Side-chain swaps in a minibinder against ribonuclease P protein

The starting design was a helical minibinder of 70 residues that sat with its first and third helices against the ribonuclease P protein component from Terriglobales. Each effect reflects how a model rated the interface, so structures and outcomes alike were computed, not measured.

Target sequence: MPTPTPNALLRLRKHADYQRVYTSSRKQFSKQMSFFFSIRPEGRRSDTPGPRVGLTVGKVLGKAVDRNRIKRRLRECVRHHAQTLTHPVDVILHPRRTVLELESGHLEREIAQIFRTIQTTLNKAALQ

Starting design: QSPEDRAISLLIRLYFAARNNGGRASEESLRTMRAIYDFFKRTGSEDGLMLFEFFEEKNPDLIAAVMAAQ

Predicted structure:
Amino acid sequence: MPTPTPNALLRLRKHADYQRVYTSSRKQFSKQMSFFFSIRPEGRRSDTPGPRVGLTVGKVLGKAVDRNRIKRRLRECVRHHAQTLTHPVDVILHPRRTVLELESGHLEREIAQIFRTIQTTLNKAALQ
Amino acid sequence: QSPEDRAISLLIRLYFAARNNGGRASEESLRTMRAIYDFFKRTGSEDGLMLFEFFEEKNPDLIAAVMAAQ
């Protein structure tokens, strides 16, 4: 019987893990957000063998209520699409201000597309 | 790579070098990070400003030094 992964287990939390992703990758972009991703090195221990997703949401995007709404909407989308990522990958999302008014179906499709892009890139790297 | 993306990459490198050096950076590094901040403000870089704010939350003393740099 499958058990849903709690949001806490899908989070990139430690500043050192953000450092590794930021310093080992380059910014990539989609229509409504920028993103960074990096495979966790072999030999790193992890209680979570699957993907982890962090959010960088700044005050430039709006007031606290707006930022909290963006975070909640993104966390839900991440949970729905996490199974697309079958590698131990760490992802950081930078939502743009345009996400504030983006319809939820469009946000879901954009996250699905970002995760497919990441998965395709990682699958190609694994074949090399 | 766009000027914005080059500035983001440079900010990331300088910030984490300073963090790994006990939160200390040379005056040149501080001035460079301040120039990068000014660039983000002038151009309206959402990615750049969000990143700077994230770093400020985690290392407020370093970012205060950046903002005071000439």

On the binder's first helix, Glu4, Asp5 and Ile8 met the target's Lys27, while Ile12, Tyr15, Phe16 and Arg19 lay along the target helix carrying His15, Gln19, Tyr22 and Thr23. On the third helix, Leu51, Phe54 and Lys58 faced that same target helix. The binder's Glu46, Asp47, Met50 and Glu53 covered neighboring target surface, including Lys27, Ser34, Gly58, Lys59, His94 and Arg96. Each candidate was made from the best design so far, the incumbent, and compared with it.

The first candidate had aspartate in place of Phe54, whose ring rested against the target's His15, Tyr18, Tyr22 and Thr56. It scored far below the starting design. Of those partners, the aspartate reached only Thr56, and the binder's Tyr15 lost its hydrogen bond to the target's His15. A small charged group probably suited this aromatic patch poorly, despite new hydrogen bonds from the binder's Arg19 and Asn20.

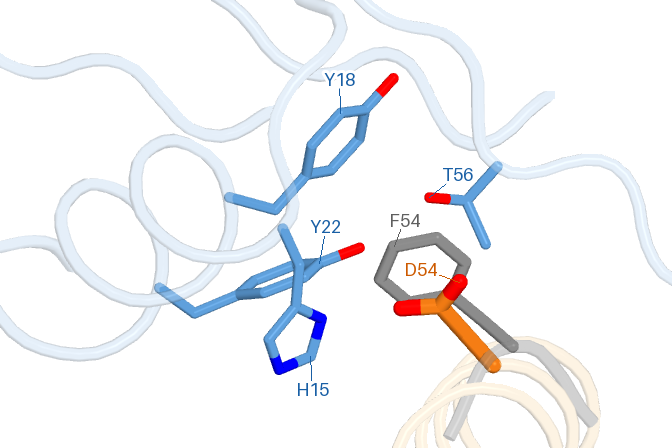
Aspartate in place of Phe54, with the old side chain gray, the new one orange and the target's His15, Tyr18, Tyr22 and Thr56 blue. Dashes in these pictures mark polar contacts in a single prediction; some don't hold up in repeat predictions, and the text doesn't count them.

Next came aspartate in place of Asn20, a first-helix residue that only grazed the target's Gln19. Predicted binding was improved, and this candidate became the incumbent. Asp20 formed a hydrogen bond to Gln19, plausibly because a carboxylate is a strong acceptor for a glutamine amide. The binder's Phe16 also reached the target's Thr23, and its Met50 the target's Thr56.

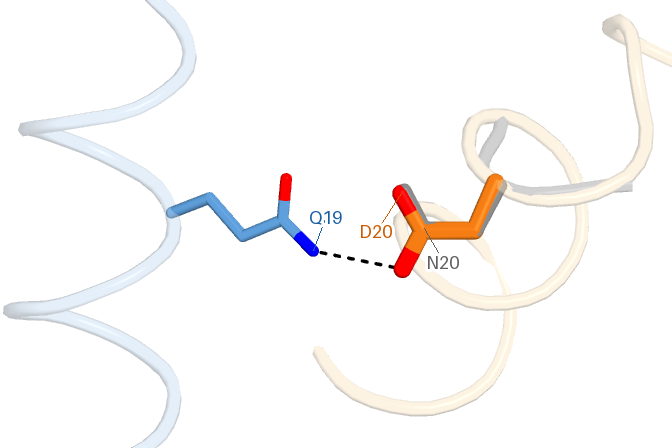
Aspartate in place of Asn20, beside the target's Gln19.

The third candidate combined leucine in place of Phe16 with proline in place of Phe55. Phe16 had covered the target's His15, Gln19, Tyr22 and Thr23, whereas Phe55 hardly met His15. The pair scored far below the incumbent. The prediction could not place the binder reliably, leaving no contacts to interpret. Proline may have disrupted the third helix and leucine may have covered too little surface, but their effects could not be separated.

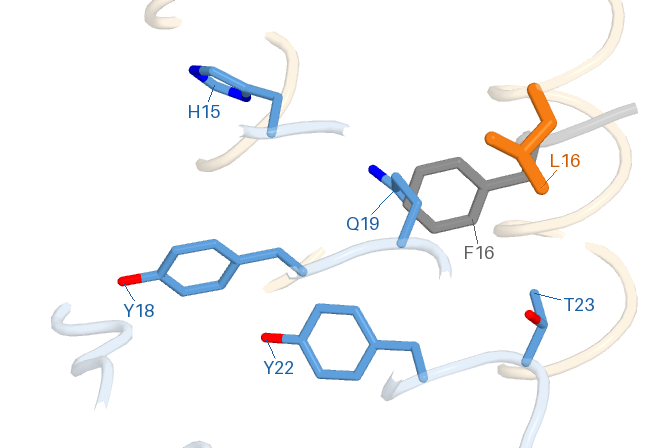
Leucine in place of Phe16, with the target's His15, Tyr18, Gln19, Tyr22 and Thr23.

Another pairing put glutamine in place of Ser9, which had no consistent target contact, and aspartate in place of Glu53, which lay against the target's Gly58 and Lys59 and hydrogen-bonded to the backbone of Lys59 and Val60. It came out ahead in the prediction, and both swaps were carried forward. Gln9 touched the target's Arg26, Asp53 kept the old contacts except the bond to Val60, and the binder's Glu56 gained a salt bridge to the target's Lys59. Either new contact might have helped, so neither swap could take the credit alone.

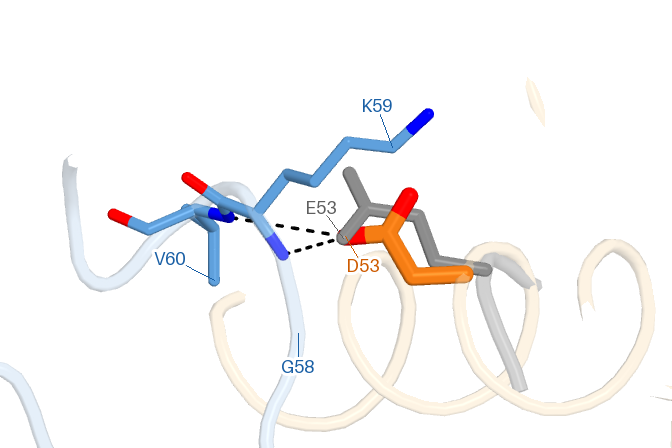
Aspartate in place of Glu53, beside the target's Gly58, Lys59 and Val60.

Phenylalanine in place of Leu51 was then tried with leucine in place of Phe54. Leu51 had touched the target's Tyr22 and His94, and Phe54 the target's His15, Tyr18, Tyr22 and Thr56. The exchange was computed to be strongly unfavorable. Phe51 added contact with the target's Phe36, but Leu54 fell short of His15 and Tyr18, and the binder's Tyr15 and Phe16 also came away from His15. A ring at position 51 apparently could not stand in for one at 54.

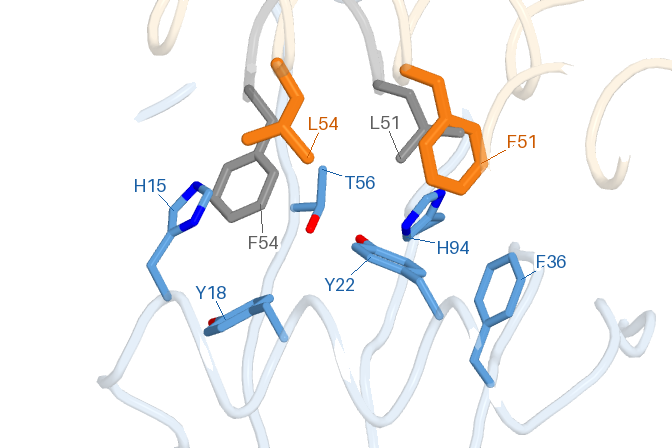
Leucine in place of Phe54 and phenylalanine in place of Leu51, among the target's His15, Tyr18, Tyr22, Phe36, Thr56 and His94.

A single swap followed, tryptophan in place of Phe54, facing the same aromatic patch of the target. It scored below the incumbent. Tryptophan retained all of phenylalanine's partners, and the binder's Arg19 gained a hydrogen bond to the target's His15, so the contacts did not explain the decline. The larger ring may simply have fitted less well.

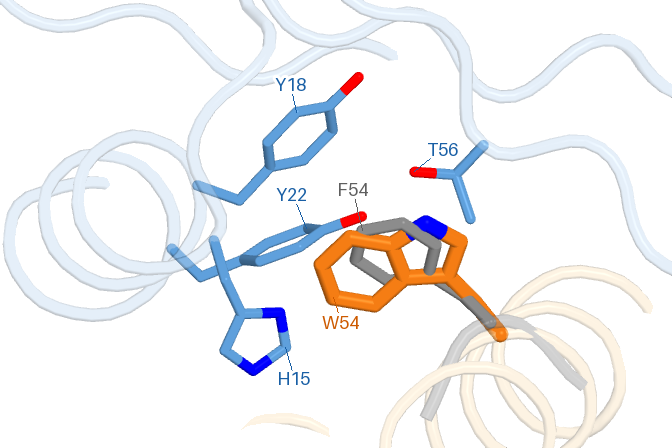
Tryptophan in place of Phe54, against the target's His15, Tyr18, Tyr22 and Thr56.

The next candidate carried methionine in place of Phe16, then touching the target's His15, Gln19 and Tyr22, and histidine in place of Lys58, which also touched His15. Predicted binding was reduced. His58 maintained its contact, but Met16 met only the target's Gln19 and Thr23, and the binder's Tyr15 and Arg19 no longer rested on His15. Losing the ring may have loosened the first helix, although neither swap was tested alone.

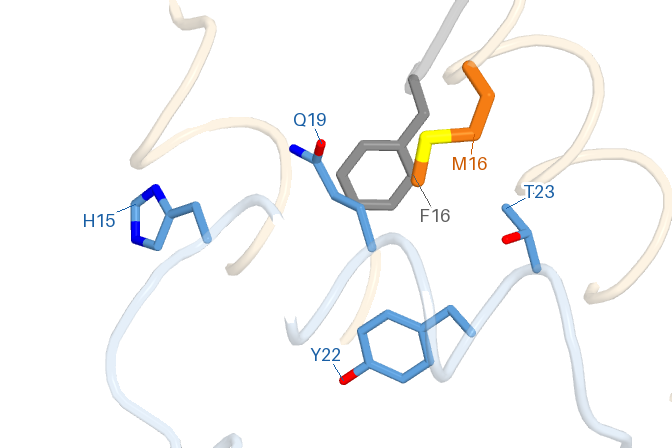
Methionine in place of Phe16, with the target's His15, Gln19, Tyr22 and Thr23.

At the binder's amino terminus, asparagine went in place of Gln1, which just brushed the target's Arg26. Predicted binding was essentially unchanged, and the incumbent stayed. Asn1 made no lasting contact, suggesting that this end of the chain contributed little with either amide.

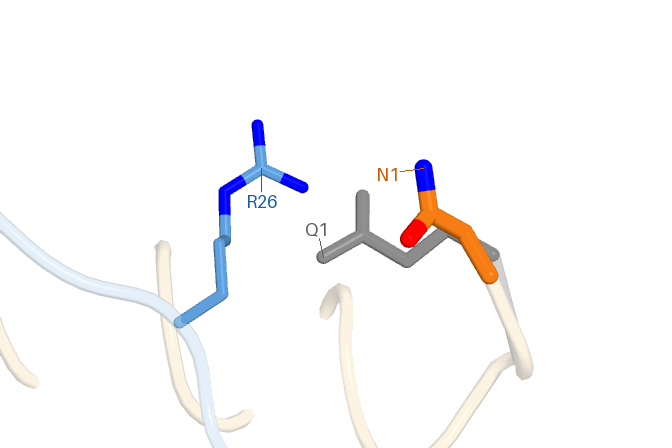
Asparagine in place of Gln1, with the target's Arg26.

Glutamine in place of Leu51 altered a third-helix side chain that sat against the target's Tyr22 and His94. This candidate came out far behind in the prediction. Gln51 still touched Tyr22 and even hydrogen-bonded to it, but lost His94. The binder's Glu4 and Ile8 also parted from the target's Lys27, and its Glu46 from the target's Arg96. The new bond probably could not repay the cost of burying a polar amide where leucine had fitted.

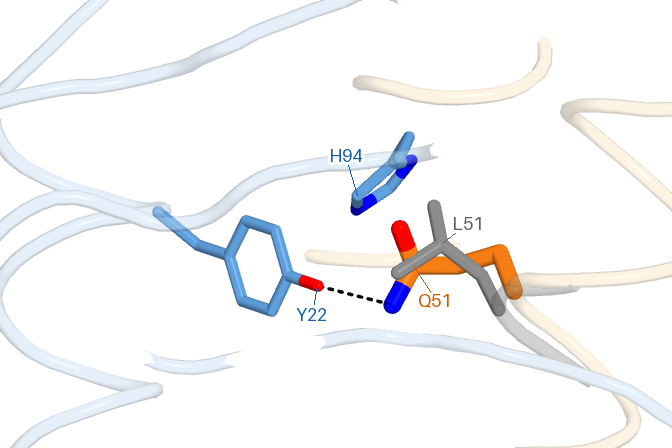
Glutamine in place of Leu51, with the target's Tyr22 and His94.

On the first helix, tyrosine was tried in place of Arg19, which leaned on the target's His15 and hydrogen-bonded to the target's Gln19. The swap was computed to be favorable and joined the incumbent. Tyr19 kept the His15 contact without the hydrogen bond, so no added contact accounted for the gain. A neutral, rigid ring may have been a better neighbor for histidine than a flexible, positive side chain.

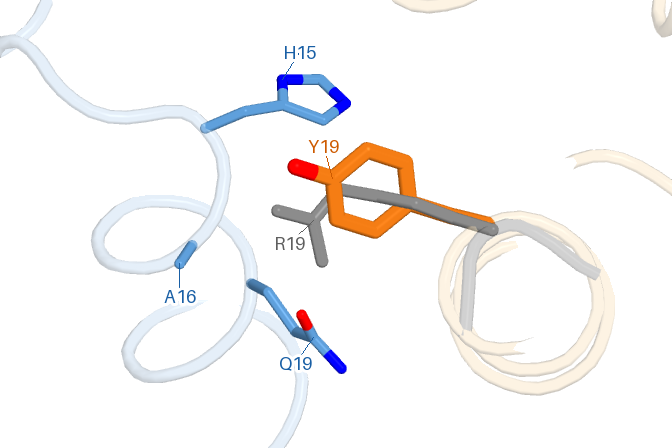
Tyrosine in place of Arg19, near the target's His15, Ala16 and Gln19.

Threonine in place of Asp20 came together with asparagine in place of Asp53. Asp20 had hydrogen-bonded to the target's Gln19, while Asp53 had sat on the target's Gly58 and Lys59, bonded to the latter's backbone. The candidate scored below the incumbent. Thr20 scarcely reached Gln19, whereas Asn53 held its contacts and added a backbone bond to the target's Val60. The binder's Leu49 and Met50 also gained contacts nearby. The lost bond at position 20 was a plausible cause, as was removing negative charge beside a basic target.

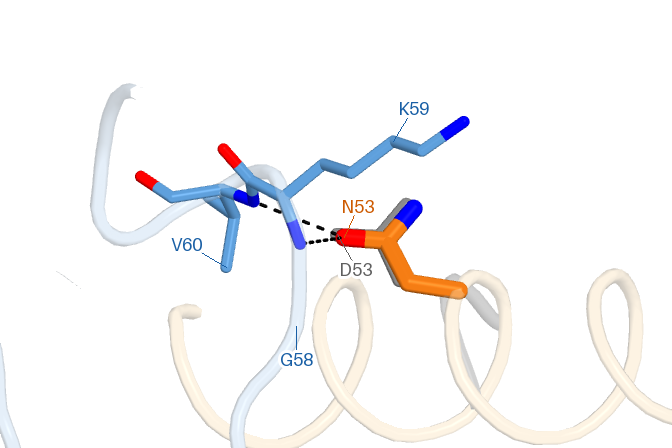
Asparagine in place of Asp53, beside the target's Gly58, Lys59 and Val60.

The following candidate had serine in place of Tyr15, which both lay against the target's His15 and hydrogen-bonded to it. Predicted binding was reduced. Ser15 had no stable contact with the target, presumably being too short to span the gap. New contacts from the binder's Gln9 and Glu46 to the target's Arg26 and Arg97, respectively, did not appear to compensate.

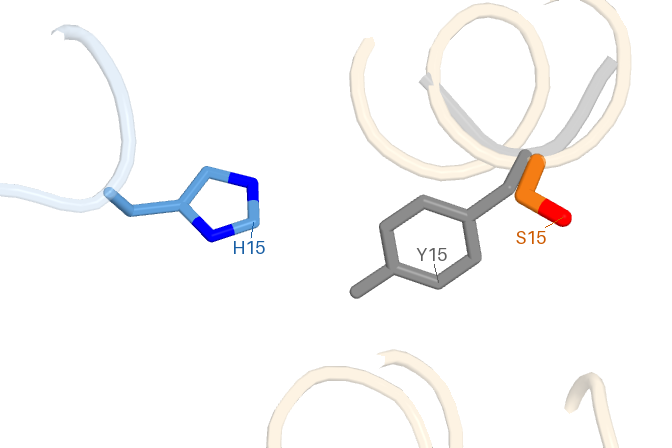
Serine in place of Tyr15, with the target's His15.

Aspartate in place of Glu4 shortened a first-helix side chain that formed a salt bridge with the target's Lys27. It scored about level with the incumbent and was not retained. Asp4 made the same bridge, so either length of acid seemed able to reach this loop lysine.

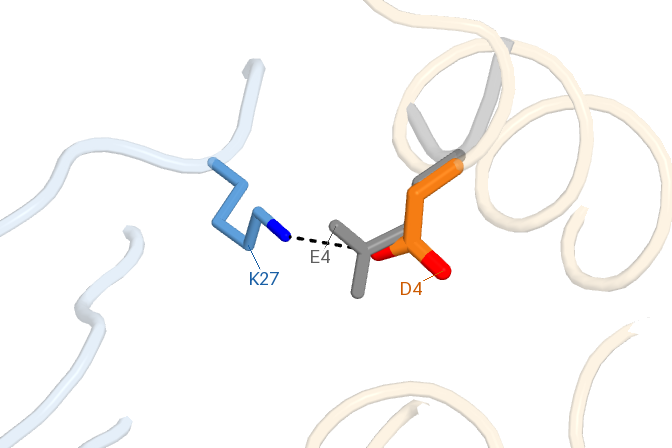
Aspartate in place of Glu4, with the target's Lys27.

Glutamine in place of Glu4 then removed the charge from that same partner of the target's Lys27. Predicted binding was about unchanged, and Glu4 stayed. Gln4 had no persistent target contact, while the binder's Glu46 gained packing against the target's Arg97. The bridge looked dispensable, perhaps because the binder's Asp5 and Asp47 also paired with Lys27.

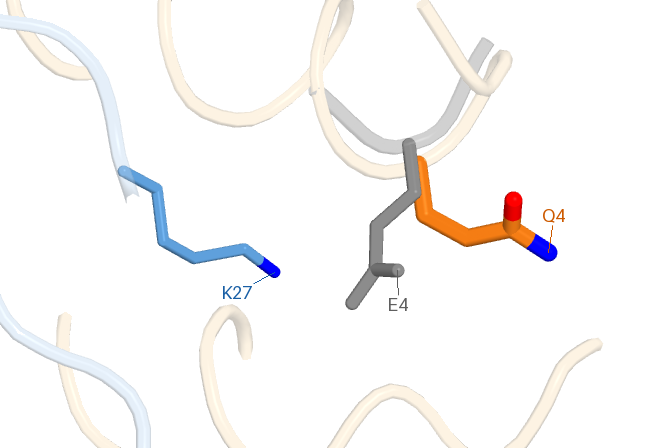
Glutamine in place of Glu4, with the target's Lys27.

Glutamine in place of Tyr19 was next combined with alanine in place of Asp47. Tyr19 had rested on the target's His15, and Asp47 had formed a salt bridge with the target's Lys27 and hydrogen bonds to its strand residues Ser34 and His94. Predicted binding was greatly reduced. The new glutamine still touched His15, and the binder's Met50 gained the target's Val57, but Ala47 merely touched Lys27, with every polar link gone. Loss of that network was the likelier cause, though the alanine was never tested alone.

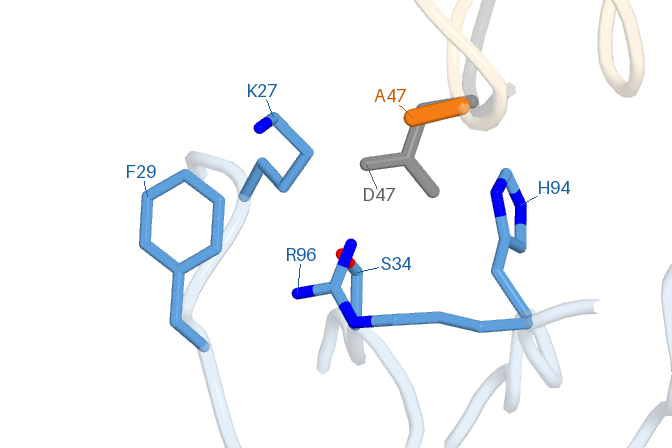
Alanine in place of Asp47, among the target's Lys27, Phe29, Ser34, His94 and Arg96.

Aspartate was then put in place of Tyr15, the ring that lay on and hydrogen-bonded to the target's His15. It scored far below the incumbent. Asp15 preserved a hydrogen bond to His15 but not the packing. The binder's Phe16 also lost the target's His15 and Tyr22, and its Asp20 lost the bond to the target's Gln19. Taken with the serine result, this suggested that the position needed tyrosine's bulk, and that a hydrogen bond alone was insufficient.

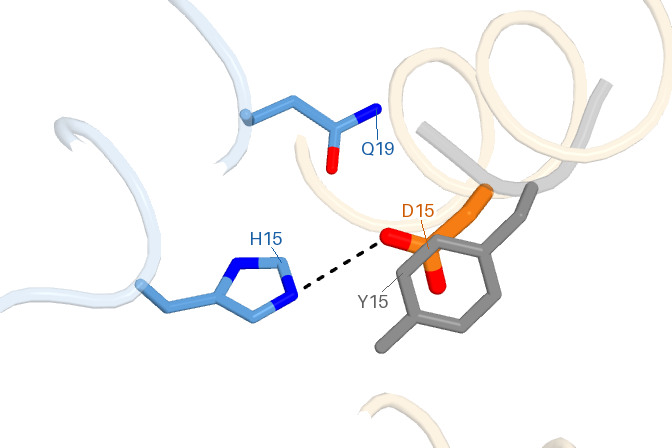
Aspartate in place of Tyr15, with the target's His15 and Gln19.

Another candidate had valine in place of both Phe16 and Phe54, which between them covered the target's His15, Tyr18, Gln19, Tyr22 and Thr56. It came out far behind in the prediction. Val16 reached only Gln19 and Val54 only Thr56, and the binder's Asp20 lost its hydrogen bond. Contacts gained at the target's Val60 evidently did not offset this. The short, branched side chains probably left the target's rings uncovered, and valine also tends to suit helices poorly.

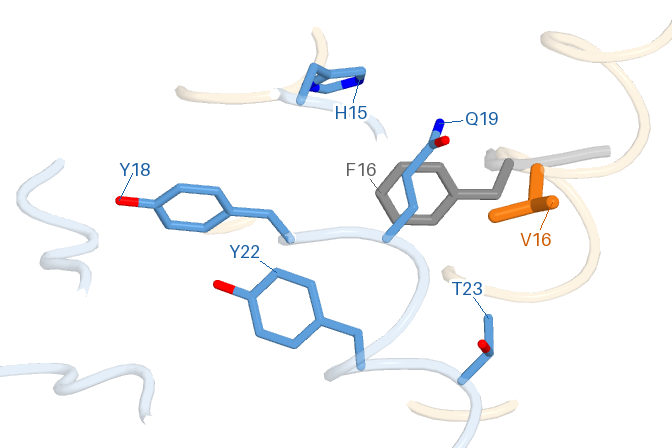
Valine in place of Phe16, with the target's His15, Tyr18, Gln19, Tyr22 and Thr23.

Arginine in place of Gln9 changed a first-helix residue that by then only skimmed the target's Arg26. The swap was computed to be roughly neutral and was not kept. Arg9 lay against Arg26, bringing like charges close, so any benefit from packing may have been canceled by repulsion.

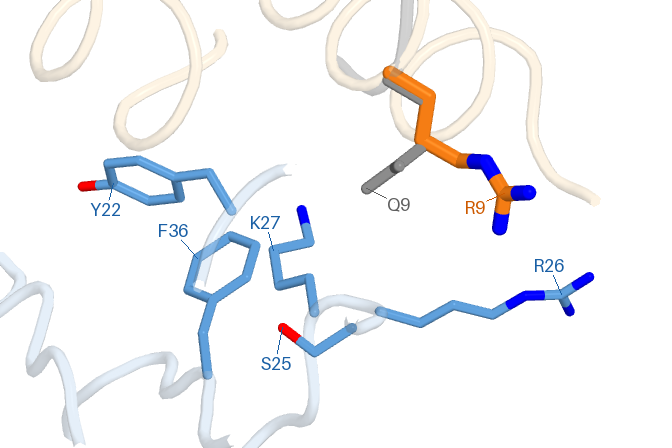
Arginine in place of Gln9, with the target's Tyr22, Ser25, Arg26, Lys27 and Phe36.

Tyrosine in place of Phe16 added a hydroxyl to the ring lying on the target's His15, Gln19 and Tyr22. It scored about the same as the incumbent, which remained in place. Tyr16 kept those partners and added the target's Thr23, while the binder's Met50 and Asp53 picked up the target's Val57 and Val60, respectively. The shared aromatic ring seemed to matter more than these extra contacts.

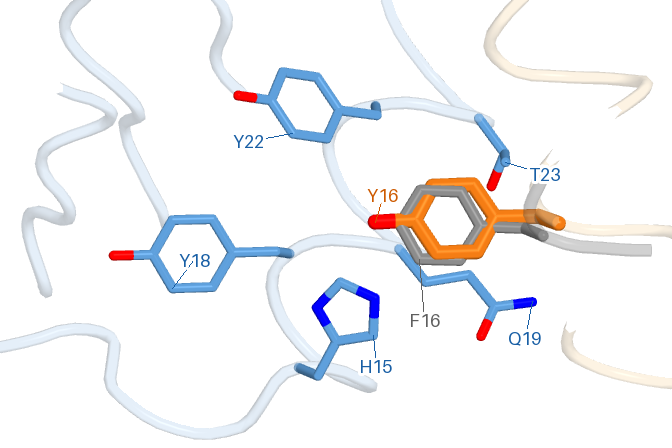
Tyrosine in place of Phe16, with the target's His15, Tyr18, Gln19, Tyr22 and Thr23.

The best design of the series carried glutamine in place of Ser9, tyrosine in place of Arg19, aspartate in place of Asn20 and aspartate in place of Glu53. It scored far above the starting design, and its interface was predicted with confidence.

Final design: QSPEDRAIQLLIRLYFAAYDNGGRASEESLRTMRAIYDFFKRTGSEDGLMLFDFFEEKNPDLIAAVMAAQ

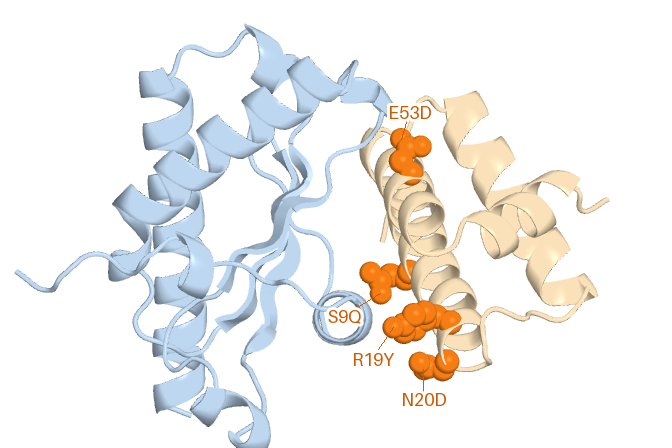
The whole final complex, with the target pale blue, the binder pale orange and the side chains that differ from the start as orange spheres.

Overall, the predictions favored a binder that covered the target helix from His15 to Tyr22 with aromatic and nonpolar side chains. On the binder, that meant phenylalanine at 54, where even tryptophan fell behind, tyrosine at 15, phenylalanine or tyrosine at 16, leucine at 51, and tyrosine over arginine at 19. Around this core they favored well-placed acids: Asp20 facing the target's Gln19 and, on the evidence of paired swaps only, Asp47 among the target's Lys27, Ser34 and His94, and Asp53 at the backbone of the target's Lys59. Binder positions 1, 4 and 9 tolerated the single swaps tried there. The predictions disfavored shrinking the central rings or putting small polar groups in the core, even where a hydrogen bond formed, and they also went against the candidates that removed the acids at 20, 47 or 53 or put proline in the third helix.